Researcher: The binder covers a largely acidic patch formed by a helix, a loop and neighbouring strands of a GYD domain-containing protein from Halobacteria.

Target: MPTYVTLWNFTPEGAKTVQDSPSNLDRVADRFQELGGELREYYLLMGQYDSVSICDFPDDQTAAQAVLSVLEEGNATAETLRGFTGEEFAKMVDDMA

Starting antibody Fv: VH: QVQLVQSGAEVKKPGSSVKVSCKASGGDFDVYPISWVRQAPGQGLEWMGGINVKLGRANYAQKFQGRVTITADESTSTAYMELSSLRSEDTAVYYCARRVYEPKKRSSYVWGKGTTVTVSS VL: QSVLTQPPSVSAAPGQKVTISCSGSSSNTGSVRFSWYQQLPGTAPKLLIYDNDKKASGIPDRFSGSKSGTSATLGITGLQTGDEADYYCGTRPNWRSRDMVFGGGTKLTVL

In silico complex, binder last:
């Protein structure tokens, strides 16, 4: 199952409504599930990025659609990374022989 | 139009298991989660668990953890709920339900008609 | 143990307005996205309201939903005898879970 890591920053508009972020997180989690994926983890961050999400989606197109559905609300920007679990990484190393 | 057709009523003895089926038609079976909810006679609704068919991930209410197994078969568009170690308190109507989301239409949440399970000696 | 509290019953006359409350706490309402279900005697539940205030397909405009904080309200205007039913609110306890929590239900009597 492909893993995707998205690093989010609030837009100026998103920052003004930060008190709504917990209920928005639940809405986003449901939307991701309705697209055939799952939001596994979410952390509010300090520093360069405001938050990070770890998601599973069946393919790149679905992951892109999910991120776009959040972006169109205008409250955040995104950088999305295709991730591999530690187990997948170990398998890749084994196959490098 | 989405429809959920459930298996027929069952009478079971304490300590046995029951497996209820829920066949979906008229929608994309694997996109939307399937939930299982029961209702004991004269009581309210109680969520038991659900399954994300696309990811193959089930989740269960803590009360039922270890006794309930929820599965799905994409080839037949059928979800299953199996409850083991039955007790008289498990006598209830068991419903399957799914949310149908269409971006350009109002959302709906379709319920099956229910499957009555009676647990008695 | 329902963590969503509803009055056990309400009543009103035909043609009147009634409201049904559903109270939760932040620890067990999570996102505060409430749904409402109607269960007519001897039938499966039917979705009325989702996402706090959106009507499901085929639901008349006289049904409405709203929320305030961790509480939700179902409103029914122009009350009809066919509206006699049990009404349940539902929500998720947190974003990580697909769990559903239902209120204990409210029996509406049309007098």
């Amino acid at each position: 199952m492909p893993t995707y890591v998205t690093l989010w920053n609030f837009t100026p508009e998103g920052a003004k409504t930060v008190q709504d972020s917990p209920s928005n997180l639940d809405r986003v989690a449901d939307r991701f599930q309705e697209l055939g994926g799952e939001l596994r983890e979410y952390y509010l961050l300090m520093g360069q990025y405001d938050s990070v999400s770890i998601c599973d989606f069946p393919d790149d197109q679905t992951a892109a659609q999910a991120v776009l559905s959040v972006l169109e609300e205008g409250n955040a920007t995104a950088e999305t990374l295709r991730g591999f679990t530690g187990e997948e990484f170990a398998k890749m190393v084994d196959d490098m022989a | 139009q989405v429809q959920l057709v459930q298996s027929g009523a069952e009478v079971k003895k304490p300590g046995s298991s029951v497996k209820v089926s829920c066949k979906a038609s008229g929608g994309d079976f694997d996109v939307y989660p399937i939930s299982w909810v029961r209702q004991a006679p004269g009581q309210g609704l109680e969520w038991m668990g659900g399954i994300n068919v696309k990811l193959g991930r089930a989740n269960y209410a803590q009360k039922f953890q270890g006794r309930v197994t929820i599965t799905a078969d994409e080839s037949t568009s059928t979800a299953y709920m199996e409850l083991s170690s039955l007790r008289s308190e498990d006598t209830a109507v068991y419903y399957c339900a799914r949310r149908v989301y269409e971006p350009k239409k109002r959302s709906s949440y379709v319920w099956g008609k229910g499957t009555t399970v009676t647990v008695s000696s | 143990q329902s963590v969503l509290t509803q009055p056990p019953s309400v009543s009103a006359a035909p043609g009147q307005k009634v409201t049904i409350s559903c109270s939760g706490s932040s620890s067990n309402t999570g996102s505060v996205r409430f749904s409402w279900y109607q269960q007519l005697p001897g039938t499966a539940p039917k979705l009325l309201i989702y996402d706090n205030d959106k009507k499901a397909s085929g639901i008349p405009d006289r049904f409405s939903g709203s929320k305030s904080g961790t509480s939700a309200t179902l409103g029914i205007t122009g009350l009809q005898t066919g509206d006699e039913a049990d009404y349940y609110c539902g929500t998720r306890p947190n974003w990580r879970s697909r769990d559903m929590v239902f209120g204990g239900g409210t029996k509406l009597t049309v007098l």

Modeller: Nothing here is measured in a lab; the structures and each edit's effect are computer predictions. Binder residues are marked VH or VL and numbered sequentially along each chain, and unmarked residues are the target's. Each step is compared with the parent, the best design so far.

Researcher: The first edit is VH D30S, at a CDR-H1 aspartate with no steady target contact. Would it be expected to raise or lower binding?

Modeller: Lower it, most likely. The variant has no reliable pose, and the contacts don't explain why.

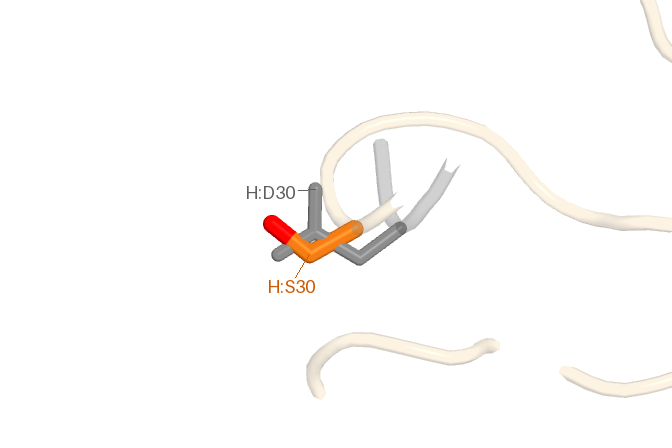
VH D30S, with no target residue close enough to draw; close-ups show old side chains in gray, new ones in orange and target residues in blue. Each close-up shows one of several predicted models, with close polar atoms joined by dashes; only those that persist from model to model count as bonds in the text.

Researcher: In CDR-L3, VL Arg92 forms a salt bridge with Asp30, while VL Arg96 bonds to Glu41 and the Arg40 backbone. How is predicted binding affected by VL R92S with VL R96Y?

Modeller: Negatively, and the placement becomes uncertain. Removing two positive charges from an acidic interface probably hurts, though their shares can't be separated.

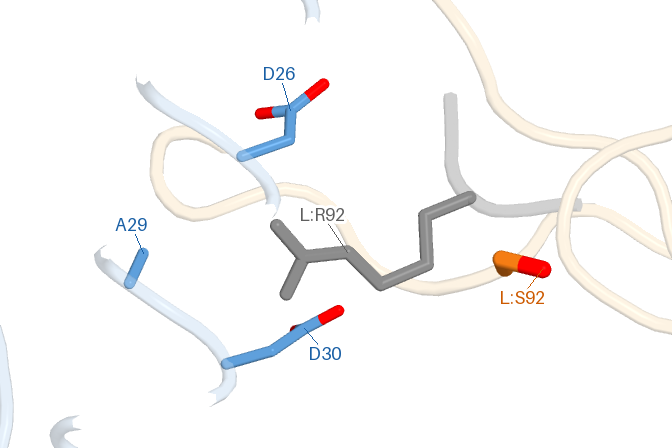
VL R92S beside target Asp26, Ala29 and Asp30.

Researcher: VL Trp95 in CDR-L3 lies across Leu25, Asp26, Ala29 and the strand from Leu39 to Tyr42. Does VL W95L weaken or strengthen the modelled grip?

Modeller: It weakens it greatly, leaving no dependable pose. This particular parent may rely on the broad ring to seat the loop.

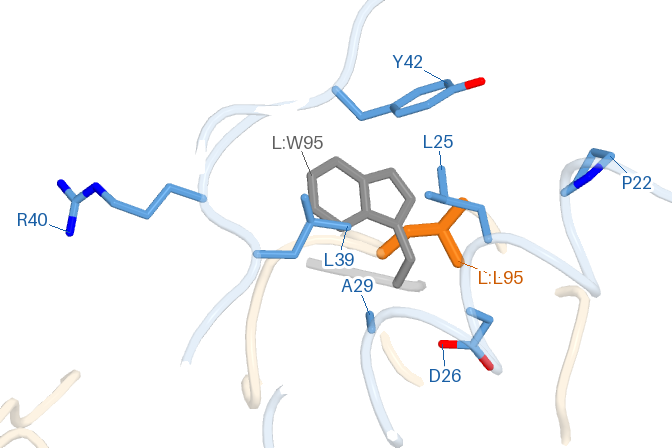
VL W95L with target Leu25, Asp26, Ala29, Leu39 and Tyr42.

Researcher: VL Val32 in CDR-L1 grazes Ser23, and VL Asn94 grazes Asp26. Explain how VL V32A with VL N94R changes predicted binding.

Modeller: It erodes binding, and the pose is unresolved. Such light contacts offer little explanation, and either edit could be responsible.

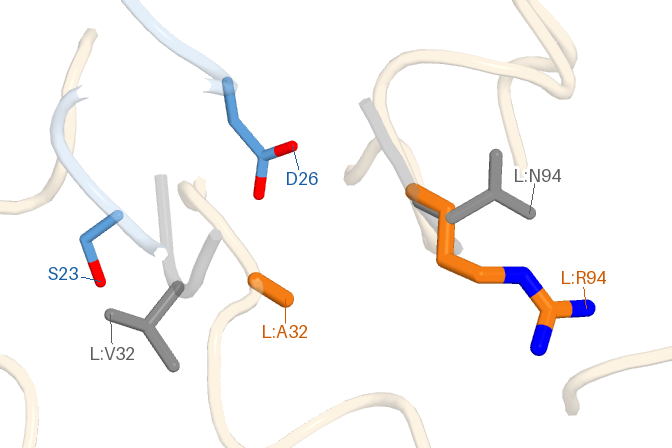
VL N94R and VL V32A near target Ser23 and Asp26.

Researcher: VH Arg99 in CDR-H3 pairs with Glu34. Would VH R99A raise or lower expected binding when combined with VL V32E, at the valine skimming Ser23?

Modeller: Lower it, most likely, with no clear docking. The pair makes the binder more negative, which may suit this acidic helix poorly, but neither edit is isolated.

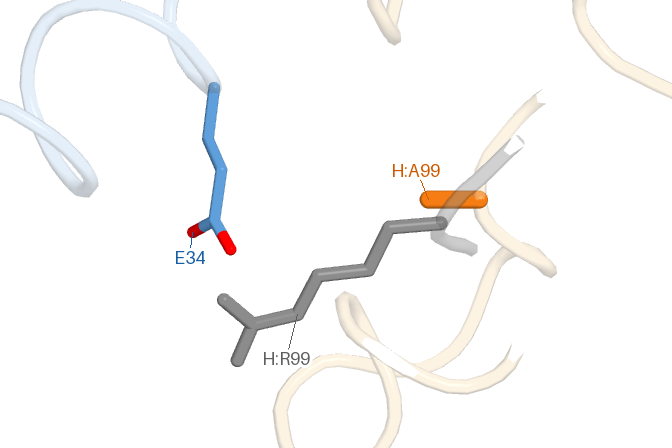
VH R99A beside target Glu34.

Researcher: VH Arg57 in CDR-H2 bridges Glu38 and Asp56. VL Arg33 bridges Asp26 and Asp30, close to the like-charged Arg27. How do VH R57K and VL R33H affect modelled binding?

Modeller: Negatively; no convincing pose emerges. Lysine spans two carboxylates less readily than arginine, and histidine is shorter and mostly neutral, so either could cost salt bridges.

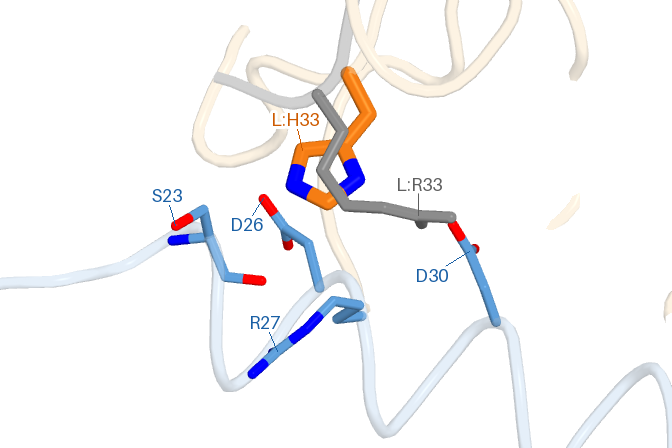
VL R33H with target Ser23, Asp26, Arg27 and Asp30.

Researcher: VH Asn52 in CDR-H2 hydrogen-bonds to the Gly37 backbone. Does VH N52I weaken or strengthen the predicted grip?

Modeller: It weakens it, and the binder's position is in doubt. Isoleucine's side chain cannot make that bond, which likely matters against exposed backbone.

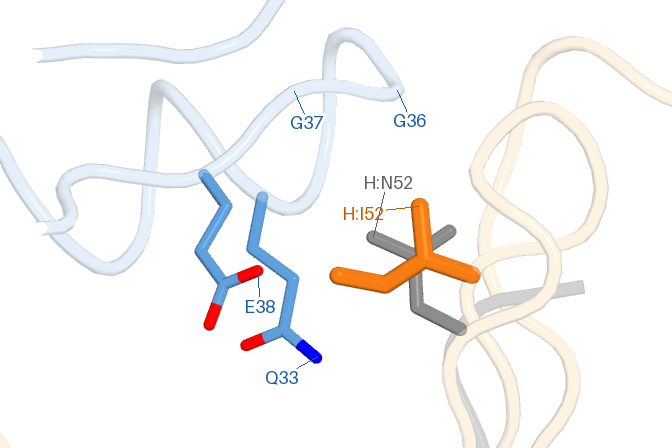
VH N52I near target Gln33, Gly36, Gly37 and Glu38.

Researcher: VH Leu55 rests against Met1, Gly37 and Glu38, and VH Tyr101 against Glu34. What do VH L55F and VH Y101V do to computed binding?

Modeller: They erode it, giving no trustworthy pose. Phenylalanine may crowd the target's loop, or valine may fall short of the helix.

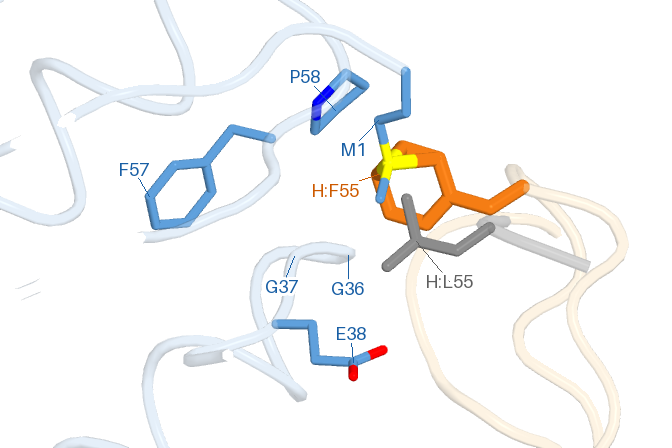
VH L55F near target Met1, Gly37, Glu38 and Pro58.

Researcher: Would VL R92Y alone, replacing the arginine paired with Asp30, be expected to raise or lower binding?

Modeller: Lower it, most likely. The pose is unsettled, plausibly because tyrosine supplies bulk but no salt bridge.

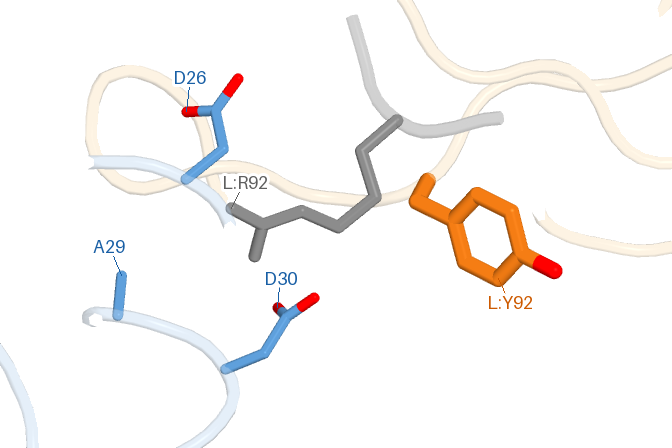
VL R92Y beside target Asp26, Ala29 and Asp30.

Researcher: How is predicted binding affected by VL N94G, at the asparagine that just brushes Asp26?

Modeller: Negatively, without a firm pose. So faint a contact hardly accounts for that, though glycine might loosen CDR-L3.

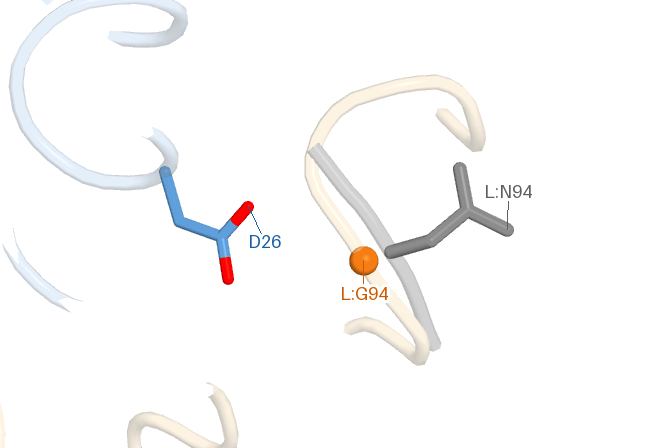
VL N94G near target Asp26.

Researcher: Neither VH Phe29 in CDR-H1 nor VL Ser97 in CDR-L3 touches the target consistently. Do VH F29S and VL S97V weaken or strengthen the modelled grip?

Modeller: They strengthen it, and both enter the parent. Neither new residue makes steady contact, but VL Ser31 now meets Pro22, and VL Arg33 gains packing against Asp26 and a hydrogen bond to its backbone. The effect seems indirect, perhaps through loop shape, and can't be assigned to one edit.

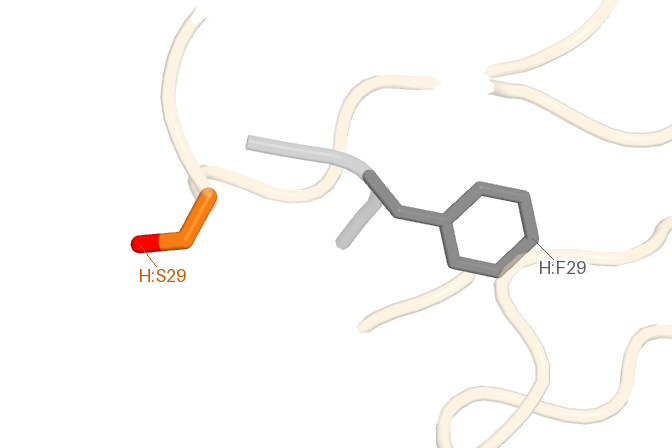
VH F29S, with the old binder laid onto the new pose and no target residue close enough to draw.

Researcher: Explain how VH R57G, at the arginine bridging Glu38 and Asp56, changes predicted binding.

Modeller: It erodes binding severely, and no credible pose remains. Glycine gives up both salt bridges, suggesting that this arginine anchors VH to the strands.

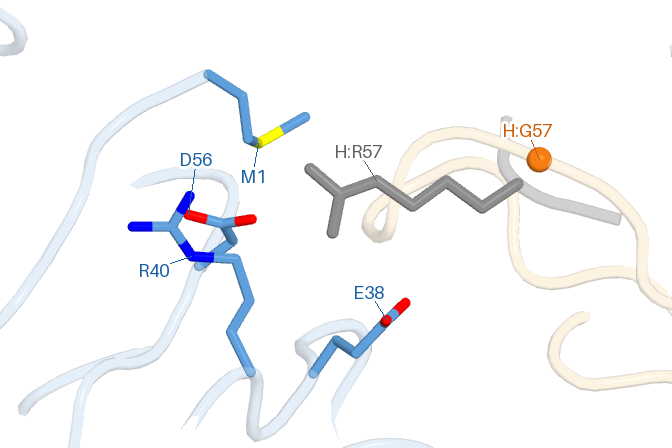
VH R57G, laid onto the earlier design's pose, with target Met1, Glu38, Arg40 and Asp56.

Researcher: VH Pro33 touches Gln33 and Glu34. VL Trp95 covers Leu25 and Leu39 to Tyr42, with a backbone hydrogen bond to Asp26. Would VH P33Y with VL W95R raise or lower expected binding?

Modeller: Lower it a great deal, most likely, with the docking undetermined. Tyrosine may crowd the helix, or arginine's charge may sit badly against the leucines.

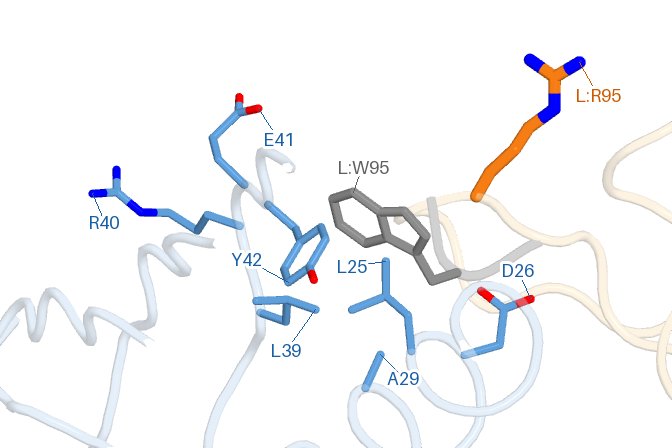
VL W95R with target Leu25, Asp26, Leu39, Arg40 and Tyr42.

Researcher: VH Tyr101 now lies against Arg31 and Glu34, and VL Arg92 still pairs with Asp30. How do VH Y101D and VL R92T affect computed binding?

Modeller: Very negatively, and the complex has no assured arrangement. Threonine forfeits the salt bridge and aspartate may repel Glu34; either could contribute.

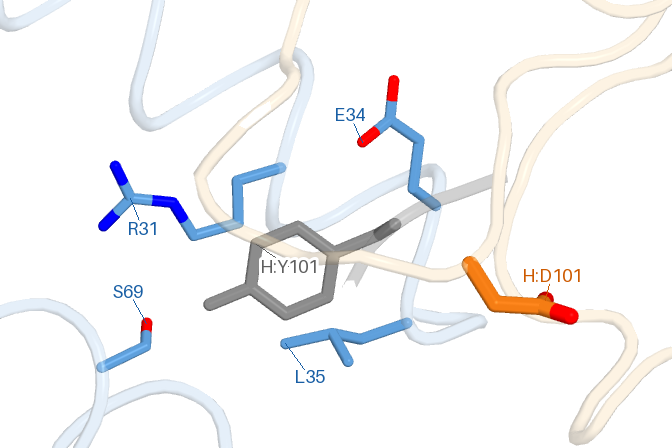
VH Y101D, laid onto the earlier design's pose, near target Arg31, Glu34 and Leu35.

Researcher: Next is VL W95L on the current parent, where the tryptophan spans Leu25, Asp26 and the strand. Does it weaken or strengthen the predicted grip?

Modeller: It strengthens it greatly and joins the parent. The leucine touches only Leu25. VL Val32 gains Pro22 and Ser23 as VL Ser31 leaves Pro22, and VL Arg96 trades its Glu41 salt bridge for a backbone hydrogen bond with Gln33.

The smaller side chain may let the VL loops reseat. The same edit fares much worse on the starting design, so its benefit apparently depends on VH F29S, VL S97V or both.

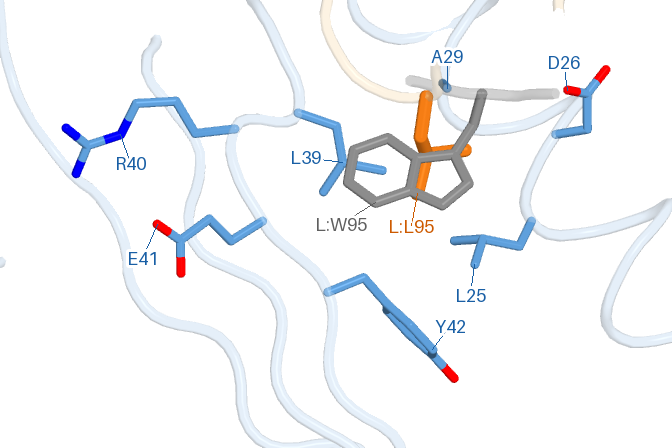
VL W95L with target Leu25, Ala29, Leu39 and Tyr42.

Researcher: VL Arg92 remains against Asp30 in a salt bridge. Explain how VL R92K changes modelled binding.

Modeller: It erodes binding sharply, leaving the pose uncertain. Lysine keeps the charge, so arginine's reach and flat, hydrogen-bonding guanidinium group probably matter too.

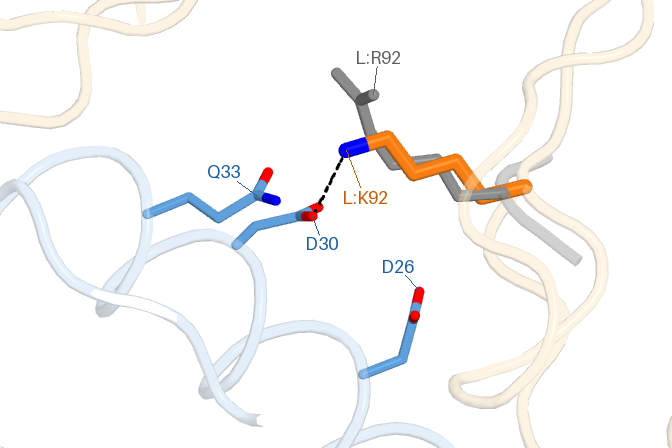
VL R92K near target Asp26, Asp30 and Gln33.

Researcher: In CDR-H3, VH Arg99 now bridges Asp30 and Glu34, while VH Arg106 has no steady contact. Would VH R99L with VH R106Y be expected to raise or lower binding?

Modeller: Raise it, most likely, and both are kept. Neither new residue holds a steady contact. Instead VH Arg98 pairs with Glu34, VH Val100 meets Asp30 and VH Asn52 bonds to Gln33, while VH Tyr101 leaves Arg31 and Glu34.

The loop seems to rearrange so that a neighbour takes over Glu34. VH Arg99 is therefore replaceable here, although neither edit can take the credit alone.

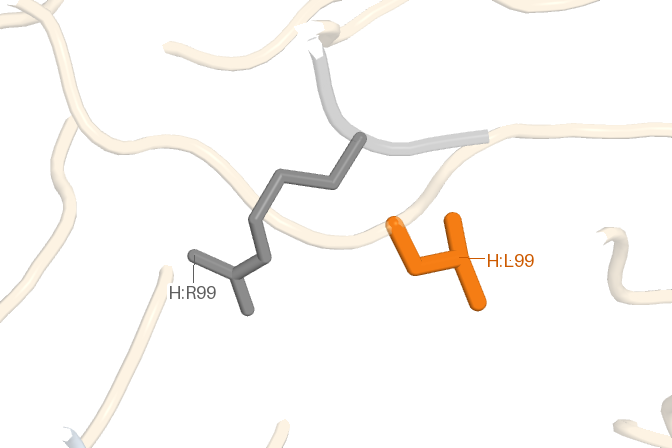
VH R99L, with the old binder laid onto the new pose and no target residue close enough to draw.

Researcher: Which design is best overall?

Modeller: This latest one, carrying VH F29S, R99L and R106Y with VL W95L and S97V. Its modelled interface is confident, and it is predicted to bind far better than the start.

Final design: VH: QVQLVQSGAEVKKPGSSVKVSCKASGGDSDVYPISWVRQAPGQGLEWMGGINVKLGRANYAQKFQGRVTITADESTSTAYMELSSLRSEDTAVYYCARLVYEPKKYSSYVWGKGTTVTVSS VL: QSVLTQPPSVSAAPGQKVTISCSGSSSNTGSVRFSWYQQLPGTAPKLLIYDNDKKASGIPDRFSGSKSGTSATLGITGLQTGDEADYYCGTRPNLRVRDMVFGGGTKLTVL

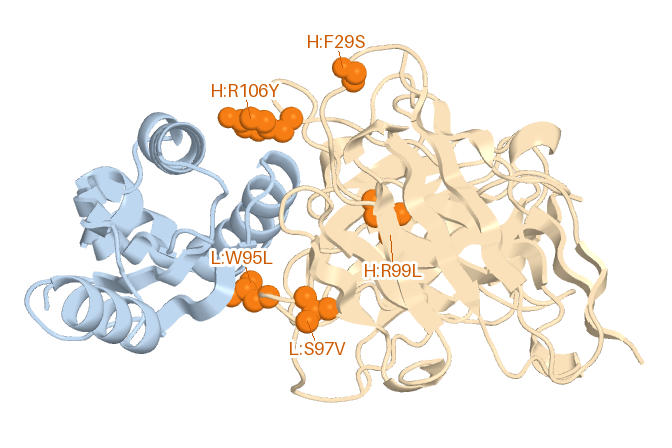
The whole final complex, with the target pale blue, the binder pale orange and side chains that differ from the start as orange spheres.

Researcher: What does this target want from a binder?

Modeller: The predictions favor arginines facing its acidic residues. VL Arg33, Arg92 and Arg98 gather around Asp26 and Asp30, VH Arg98 meets Glu34, VH Arg57 spans Glu38 and Asp56, and VL Arg96 also reaches Glu38. Single edits support VL Arg92 and VH Arg57 most directly. VH Glu102 supplies the opposite charge for Arg31.

They also favor a small polar side chain, VH Asn52, for Gln33 and the Gly37 backbone, with modest hydrophobic ones nearby: VH Leu55 against Met1, VL Val32 against Pro22, and VL Leu95 against Leu25, Ala29 and Leu39. That last choice is favored only with the accompanying loop edits.

They argue against stripping VH Arg57, making VH Asn52 nonpolar or replacing VL Arg92, even with lysine. Nor should residues with little contact be assumed free to change, since edits there move predicted binding in both directions.